# Nanobody designs against a DUF5943 domain-containing protein from Actinomycetes

Target sequence: MQNDGTRAELPVPVEVEDNTGRWMVDGLPMVLVPQHLITNSLAALEDRLGAESMEVFRASGNRSARQWCAHESARLDLSGAAVLRHYLDRLSRRGWGQFTIDEFDEETGHCRIRVAHSALISGRDVARSCYVFEGWLQGALEFIGPTLTNSSPLTIQETHCAINGDEACVFASN

Starting nanobody, numbered sequentially along the chain: QVQLVESGGGLVQAGGSLRLSCAASGSLSNILLMGWYRQAPGKQRELVAAIDNFGYPVYADSVKGRFTLSRDNAKNTVYLQMNSLKPEDTAVYYCNVKKKKSYWGQGTQVTVSS

Here is the predicted structure of the unmutated complex.
């Protein structure tokens, strides 16, 4: 798999419950939905609630990412950078975009992460969707924080958004 | 080094409850997770529940809704409240503290009779 904007090569393993038809991926119940269900829903909430919707999604995404990372860290006995790499790999395989680590300091957690072909900006105005991935990436970084040698708090933010001509959205820590 | 002391295991009838405790001591900075795993005879050790240092618990699907993990930060102790116990919950339960590597307790036997 190429690191620079490549598509996911394989989907994640899916287990299907015989009696219910429920899809289970990495121990979580999942559904397959078109991207526009998500992007239209975000746009509608932004129109109704404005900036409050963005902060709600940023915060809830942070919590969800922390819970996912904690579960996988415990299940697979992973820590530090291995958890982050696993999380980004699974996000990529689940179709959210092609997540690539451009830079990651394994001692401090300082990083730059690129997302090509983001599901959240495909076919729409992009500026308002970055907060979802910011929340997820922030949660993952906060989860691995105790295993890093630099205890300074990290904040990750989108520094470049791929509208009209760029391959990727870029998220960087402070 | 981290030392872990488990307590609270035993024999209980199906439908009953038990509460496990794990007290941690030693080098307790930079903890990623604290929690419980279990291992039944002939099976691999599996996650039961874990909680991070922000208090967000995660549970194995088989115990959700029946088991509750909590933490007392002042005592560096985690508790596993196990309700509605089933014979398939029978296992040795191990306390775990995860930093850069995992530290394990000696285990406490939980036996659920039908």

All structures and outcomes below were computed rather than measured, so they are plausible but untested predictions.

## 1. p.Val58Ile

The binder's Val58, in CDR2, lay against Gln67, Ala70 and His71 on a target helix. With isoleucine there, the modelled interaction was about as strong, and the starting design remained the parent. Ile58 kept the Ala70 and His71 contacts but lost Gln67, and binder Lys98 stopped packing against target Asp77 and Leu78. The extra carbon apparently added little.

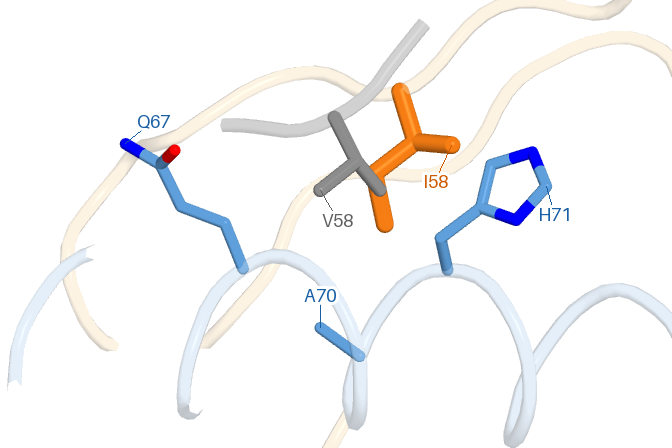
The p.Val58Ile change beside target Gln67, Ala70 and His71, with the old side chain gray, the new one orange and target residues blue. These views use one predicted model apiece and draw its polar contacts as dashes; a bond that most other predictions lack is treated as absent in the text.

## 2. p.Tyr56Trp

Tyr56, in CDR2, rested on target Arg63 and Arg66. The tryptophan design was a poorer predicted binder and was dropped. It could not be placed reliably on the target, perhaps because the larger double ring fitted badly beside the helix.

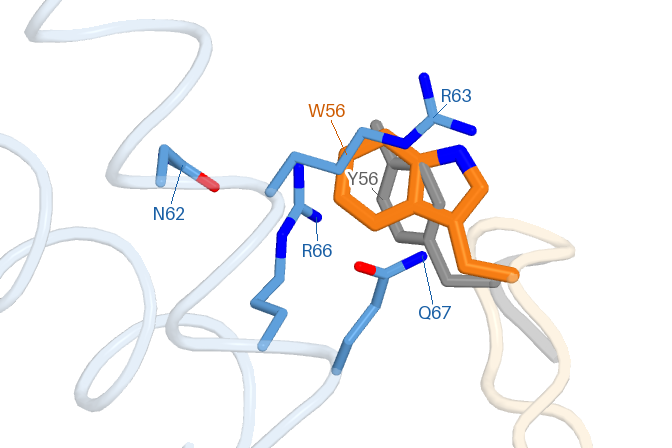
The p.Tyr56Trp change with target Arg63, Arg66 and Gln67.

## 3. p.Phe54Tyr

The ring of CDR2 residue Phe54 lay on target Arg66. Adding a hydroxyl left the modelled interface essentially unchanged, and the parent stayed. Tyr54 still met Arg66, while binder Lys98 picked up target Ser73. Either ring could presumably cover the arginine.

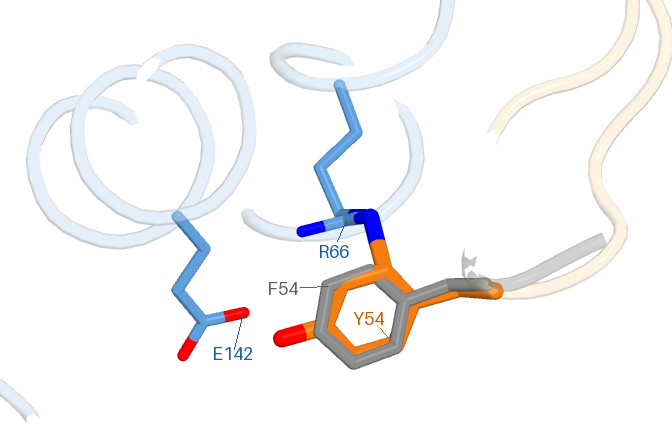
The p.Phe54Tyr change with target Arg66 and Glu142.

## 4. p.Leu33Val and p.Asn53His

Leu33, in CDR1, sat among target Ala70, Ser73, Ala74 and Phe143, and Asn53, in CDR2, grazed target Pro146. The modelled interaction got weaker, so neither change was kept. No dependable pose emerged. Valine may have underfilled the largely nonpolar patch, but this design could not separate the two changes.

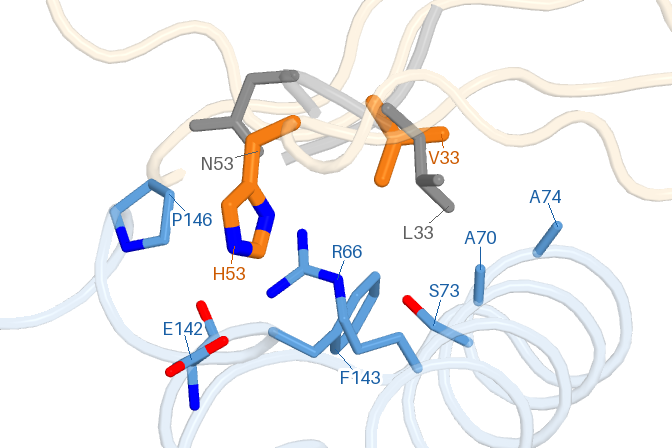
The p.Leu33Val and p.Asn53His changes, overlaid on the parent's pose, near target Ala70, Ala74, Phe143 and Pro146.

## 5. p.Leu32Ile and p.Val58Ile

Leu32, in CDR1, touched target Ser79, Phe143, Pro146 and Thr147, while Val58 touched target Gln67, Ala70 and His71. The modelled interface improved greatly, and this design became the parent.

Ile32 kept leucine's partners, and Ile58 again lost Gln67. Target Ala70 now met binder Asp52 instead of Leu33, and packing of binder Tyr56 on target Arg63 and of binder Lys98 on target Asp77 disappeared. Since p.Val58Ile alone had been neutral, Ile32 probably mattered, by itself or together with Ile58. Its branch near the backbone may fit better, although the contacts did not explain so large a gain.

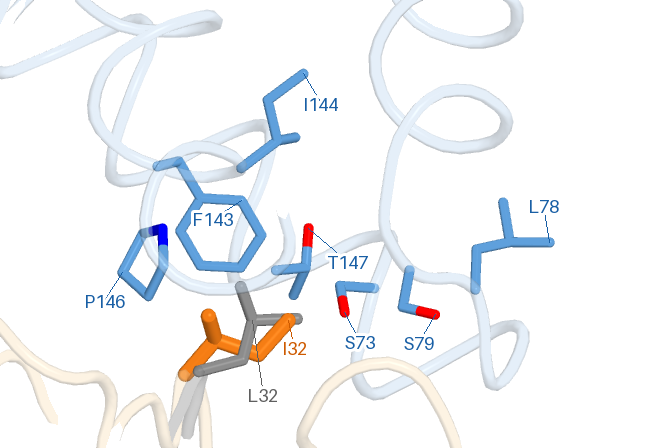
The p.Leu32Ile change with target Ser79, Phe143, Pro146 and Thr147.

## 6. p.Tyr56Phe

In the new parent, Tyr56 leaned on target Gln67. Phenylalanine gave neither a better nor a poorer predicted binder, so tyrosine stayed. The ring still reached Gln67, suggesting that the hydroxyl contributed little.

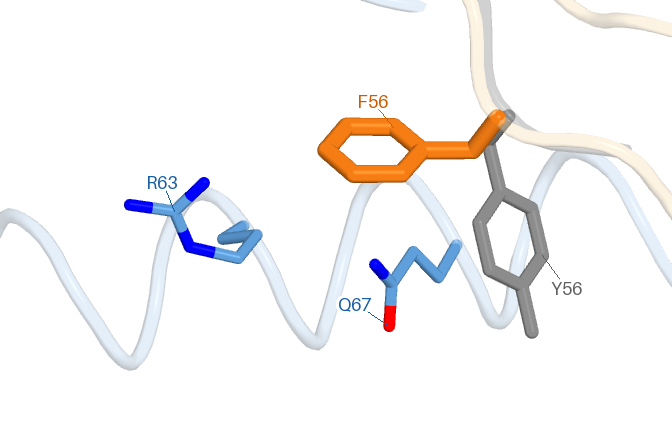
The p.Tyr56Phe change with target Arg63 and Gln67.

## 7. p.Ser102Asn

Ser102, in CDR3, formed a hydrogen bond with Asp77 in a target loop. With asparagine, the modelled interface deteriorated sharply, and the change was discarded. The bond survived, and binder Leu33 and Tyr56 regained target Ala70 and Arg63, respectively, while binder Asp52 left Ala70. The longer side chain may have shifted the binder to keep its bond.

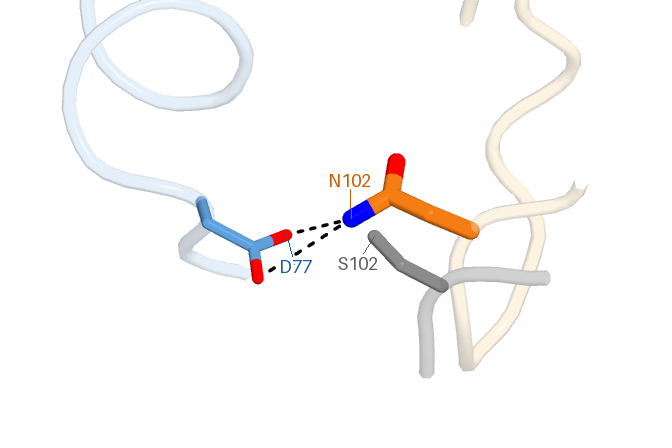
The p.Ser102Asn change with target Asp77.

## 8. p.Leu33Arg and p.Asp52Asn

Leu33 contacted target Ser73, Ala74 and Phe143, and Asp52, in CDR2, contacted target Ala70. Together the changes made a far poorer predicted binder, and both were dropped. The model found no trustworthy pose. Burying a long, charged arginine in a nonpolar patch could be costly, though losing the aspartate's charge may also have mattered.

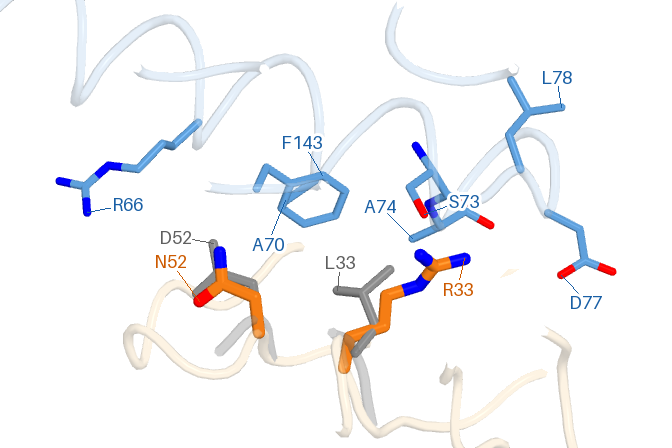
The p.Leu33Arg and p.Asp52Asn changes, overlaid on the parent's pose, near target Ala70, Ser73, Ala74 and Phe143.

## 9. p.Lys98Thr

Lys98, in CDR3, made a salt bridge with target Asp77 and lay against target Ser79. The modelled interaction became much weaker with threonine, so lysine was retained. The binder's position was left uncertain. Short and neutral, threonine cannot form a salt bridge, which probably explained the loss.

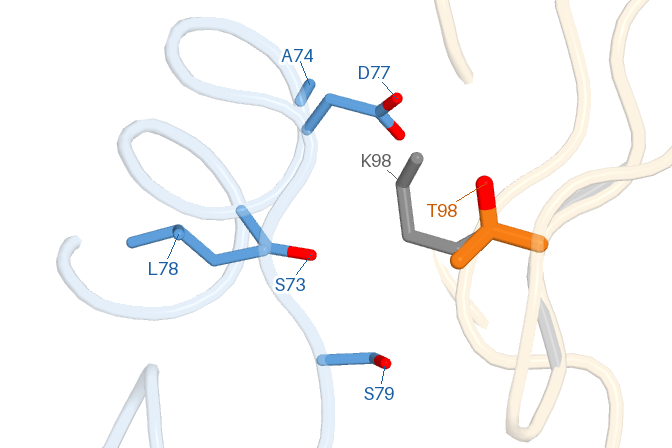
The p.Lys98Thr change, overlaid on the parent's pose, near target Asp77, Leu78 and Ser79.

## 10. p.Ile32Trp

Ile32 nestled among target Ser79, Phe143, Pro146 and Thr147. Tryptophan produced a much poorer predicted binder and was not kept. No reliable pose was found, plausibly because its rigid rings overfilled a space suited to smaller aliphatic groups.

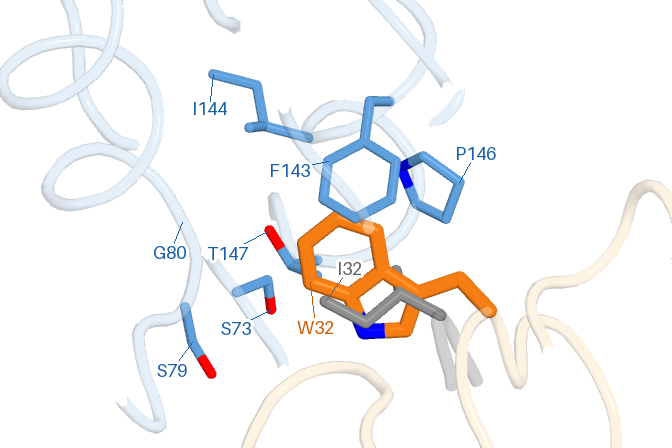
The p.Ile32Trp change with target Ser79, Phe143, Pro146 and Thr147.

## 11. p.Asn30Gly

Asn30, in CDR1, pressed against target Pro146. Removing its side chain made the modelled interaction stronger, and this design became the parent. Gly30 only brushed target Pro146 and Thr147, so added contact did not explain the gain. Glycine may have relaxed the loop or spared a polar amide an unfavorable place against proline.

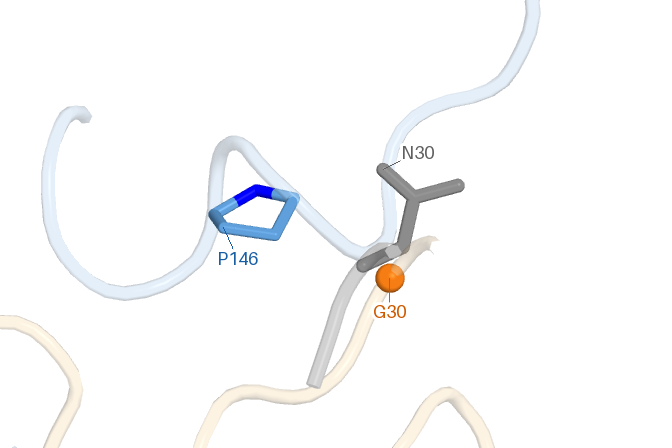
The p.Asn30Gly change with target Pro146.

## 12. p.Gly30Asn and p.Tyr56Met

Gly30 skimmed target Pro146 and Thr147, and Tyr56 lay on target Gln67. The modelled interface deteriorated, and the parent stood. Asn30 returned to Pro146, while Met56 hardly reached Gln67. Binder Ile32 lost target Ser79, and binder Lys100 traded packing on target Thr147 for a backbone hydrogen bond to Ser79. Undoing the previous gain could account for the decline, leaving methionine's effect unclear.

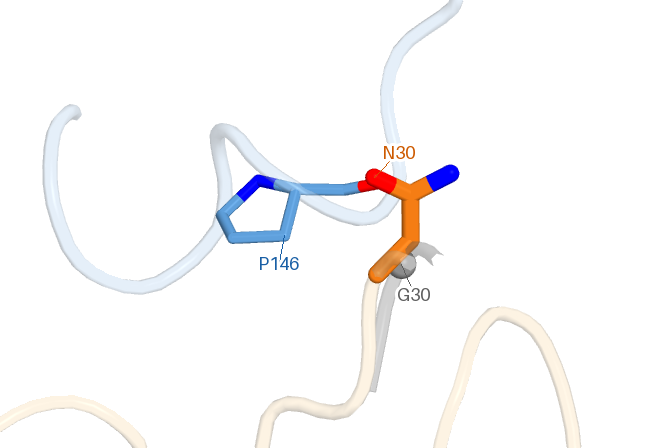
The p.Gly30Asn change with target Pro146.

## 13. p.Asn53His

Asn53 made only glancing contact with target Pro146. The histidine design was a better predicted binder and took over as parent. His53 hydrogen-bonded to the backbone of target Glu142 and Phe143 and packed against Phe143 and Pro146, although binder Ile32 lost target Thr147. Its ring probably helped by offering both polar nitrogens and a flat face to this helix. That cast suspicion on Val33 in design 4, though the parent had differed there.

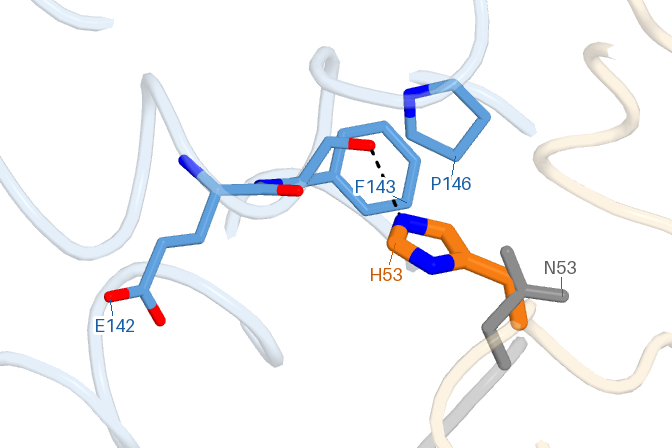
The p.Asn53His change with target Glu142, Phe143 and Pro146.

## 14. p.Leu33Ile

Leu33 covered target Ser73, Ala74 and Phe143. The strength of the modelled interaction hardly moved with isoleucine, and leucine stayed. Ile33 kept those partners and added target Ala70, suggesting that either isomer filled the patch adequately.

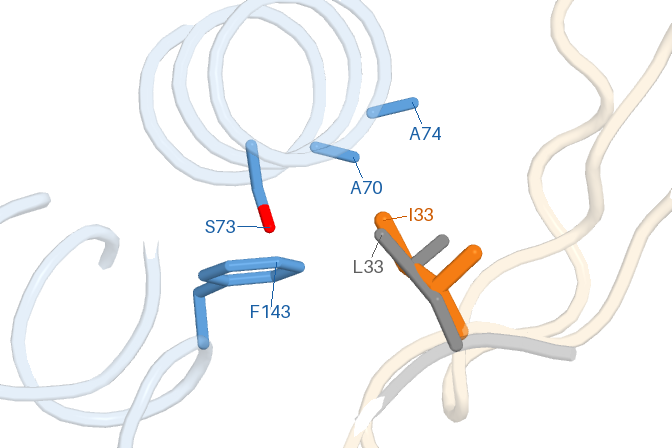
The p.Leu33Ile change with target Ala70, Ser73, Ala74 and Phe143.

## 15. p.Ser102His

Ser102 still held its hydrogen bond to target Asp77. Histidine made the modelled interaction far weaker and was set aside. His102 kept the bond, and both it and binder Lys98 packed against Asp77, but binder Lys99 lost its backbone hydrogen bond to target Ser79. As with asparagine, a larger side chain may have displaced the binder from this loop.

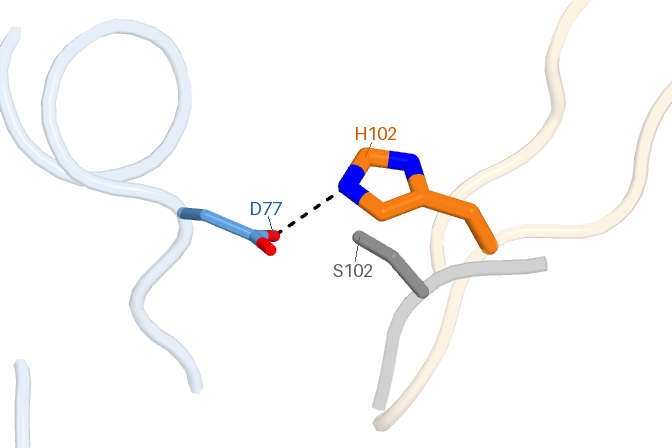
The p.Ser102His change with target Asp77.

## 16. p.Ile32Val

Ile32 now touched target Ser79, Phe143 and Pro146. Valine left the modelled interface about as good, so the parent was unchanged. Val32 lost Ser79 but held the other two. Valine shares isoleucine's branch near the backbone, so that shape may have mattered more than length.

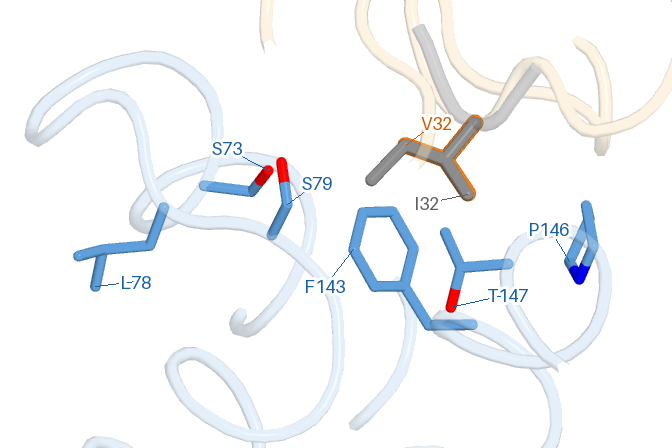
The p.Ile32Val change with target Ser79, Phe143 and Pro146.

## 17. p.Tyr56Pro

Tyr56 rested against target Gln67. A large deterioration of the modelled interface followed the change to proline, which was discarded. Pro56 scarcely met Gln67, binder Asp52 lost target Ala70, and binder His53 lost its hydrogen bonds to target Glu142 and Phe143. Proline's constrained backbone probably distorted CDR2.

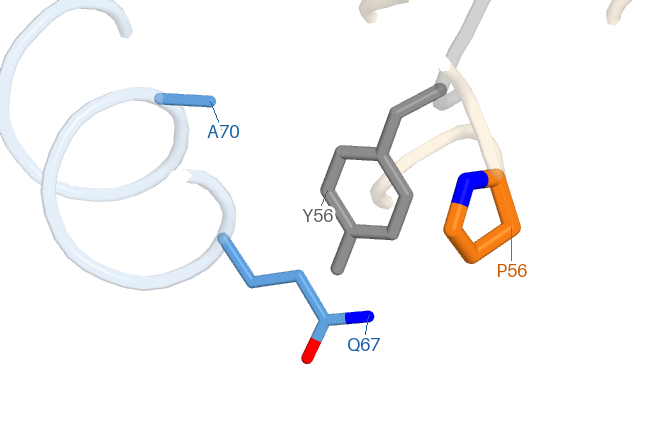
The p.Tyr56Pro change with target Gln67 and Ala70.

## 18. p.Lys98Ser

Lys98 was paired with target Asp77 in a salt bridge. The serine design was a far poorer predicted binder, and the parent was kept. Like threonine, serine gave no convincing pose, again suggesting a need for lysine's charge and reach.

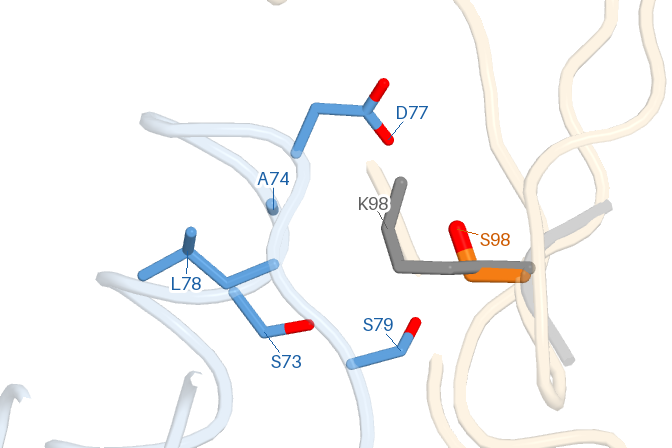
The p.Lys98Ser change, overlaid on the parent's pose, near target Asp77, Leu78 and Ser79.

## What the predictions favor

Design 13 was the best overall, carrying p.Asn30Gly, p.Leu32Ile, p.Asn53His and p.Val58Ile. It was a far better predicted binder than the start, with a confidently modelled interface.

Final sequence: QVQLVESGGGLVQAGGSLRLSCAASGSLSGIILMGWYRQAPGKQRELVAAIDHFGYPIYADSVKGRFTLSRDNAKNTVYLQMNSLKPEDTAVYYCNVKKKKSYWGQGTQVTVSS

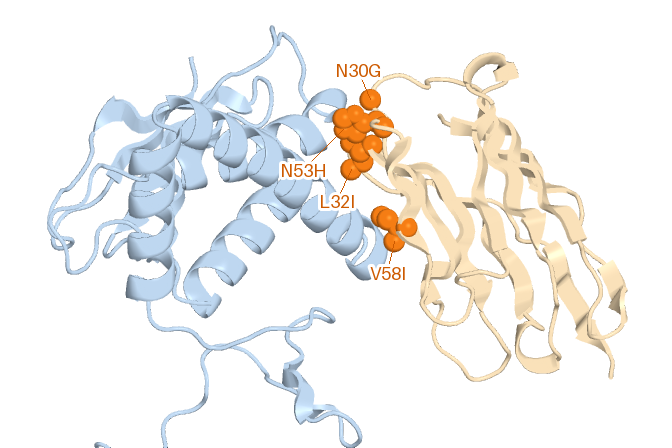
The final complex, with the target pale blue, the binder pale orange and side chains that differ from the start as orange spheres.

Against the target's nonpolar surface at Ala74, Phe143 and Pro146, the predictions favor moderate aliphatic side chains: isoleucine or valine at binder position 32, and leucine or isoleucine at 33. They prefer glycine at 30 and histidine at 53, which reached the backbone of target Glu142 and Phe143. Along target Arg66 to His71, phenylalanine or tyrosine suited binder positions 54 and 56, and isoleucine at 58 was part of the large gain. Framework Tyr37 and Leu47 met target Ala74 but were never varied.

At target Asp77, the predictions favor binder Lys98 for a salt bridge and the small Ser102 for a hydrogen bond, with the Lys99 backbone bonding to target Ser79 nearby. They disfavor short neutral residues at 98, larger ones at 102, tryptophan at 32 or 56, and proline at 56. Valine and arginine at 33 are suspect, though each was tried only alongside another change.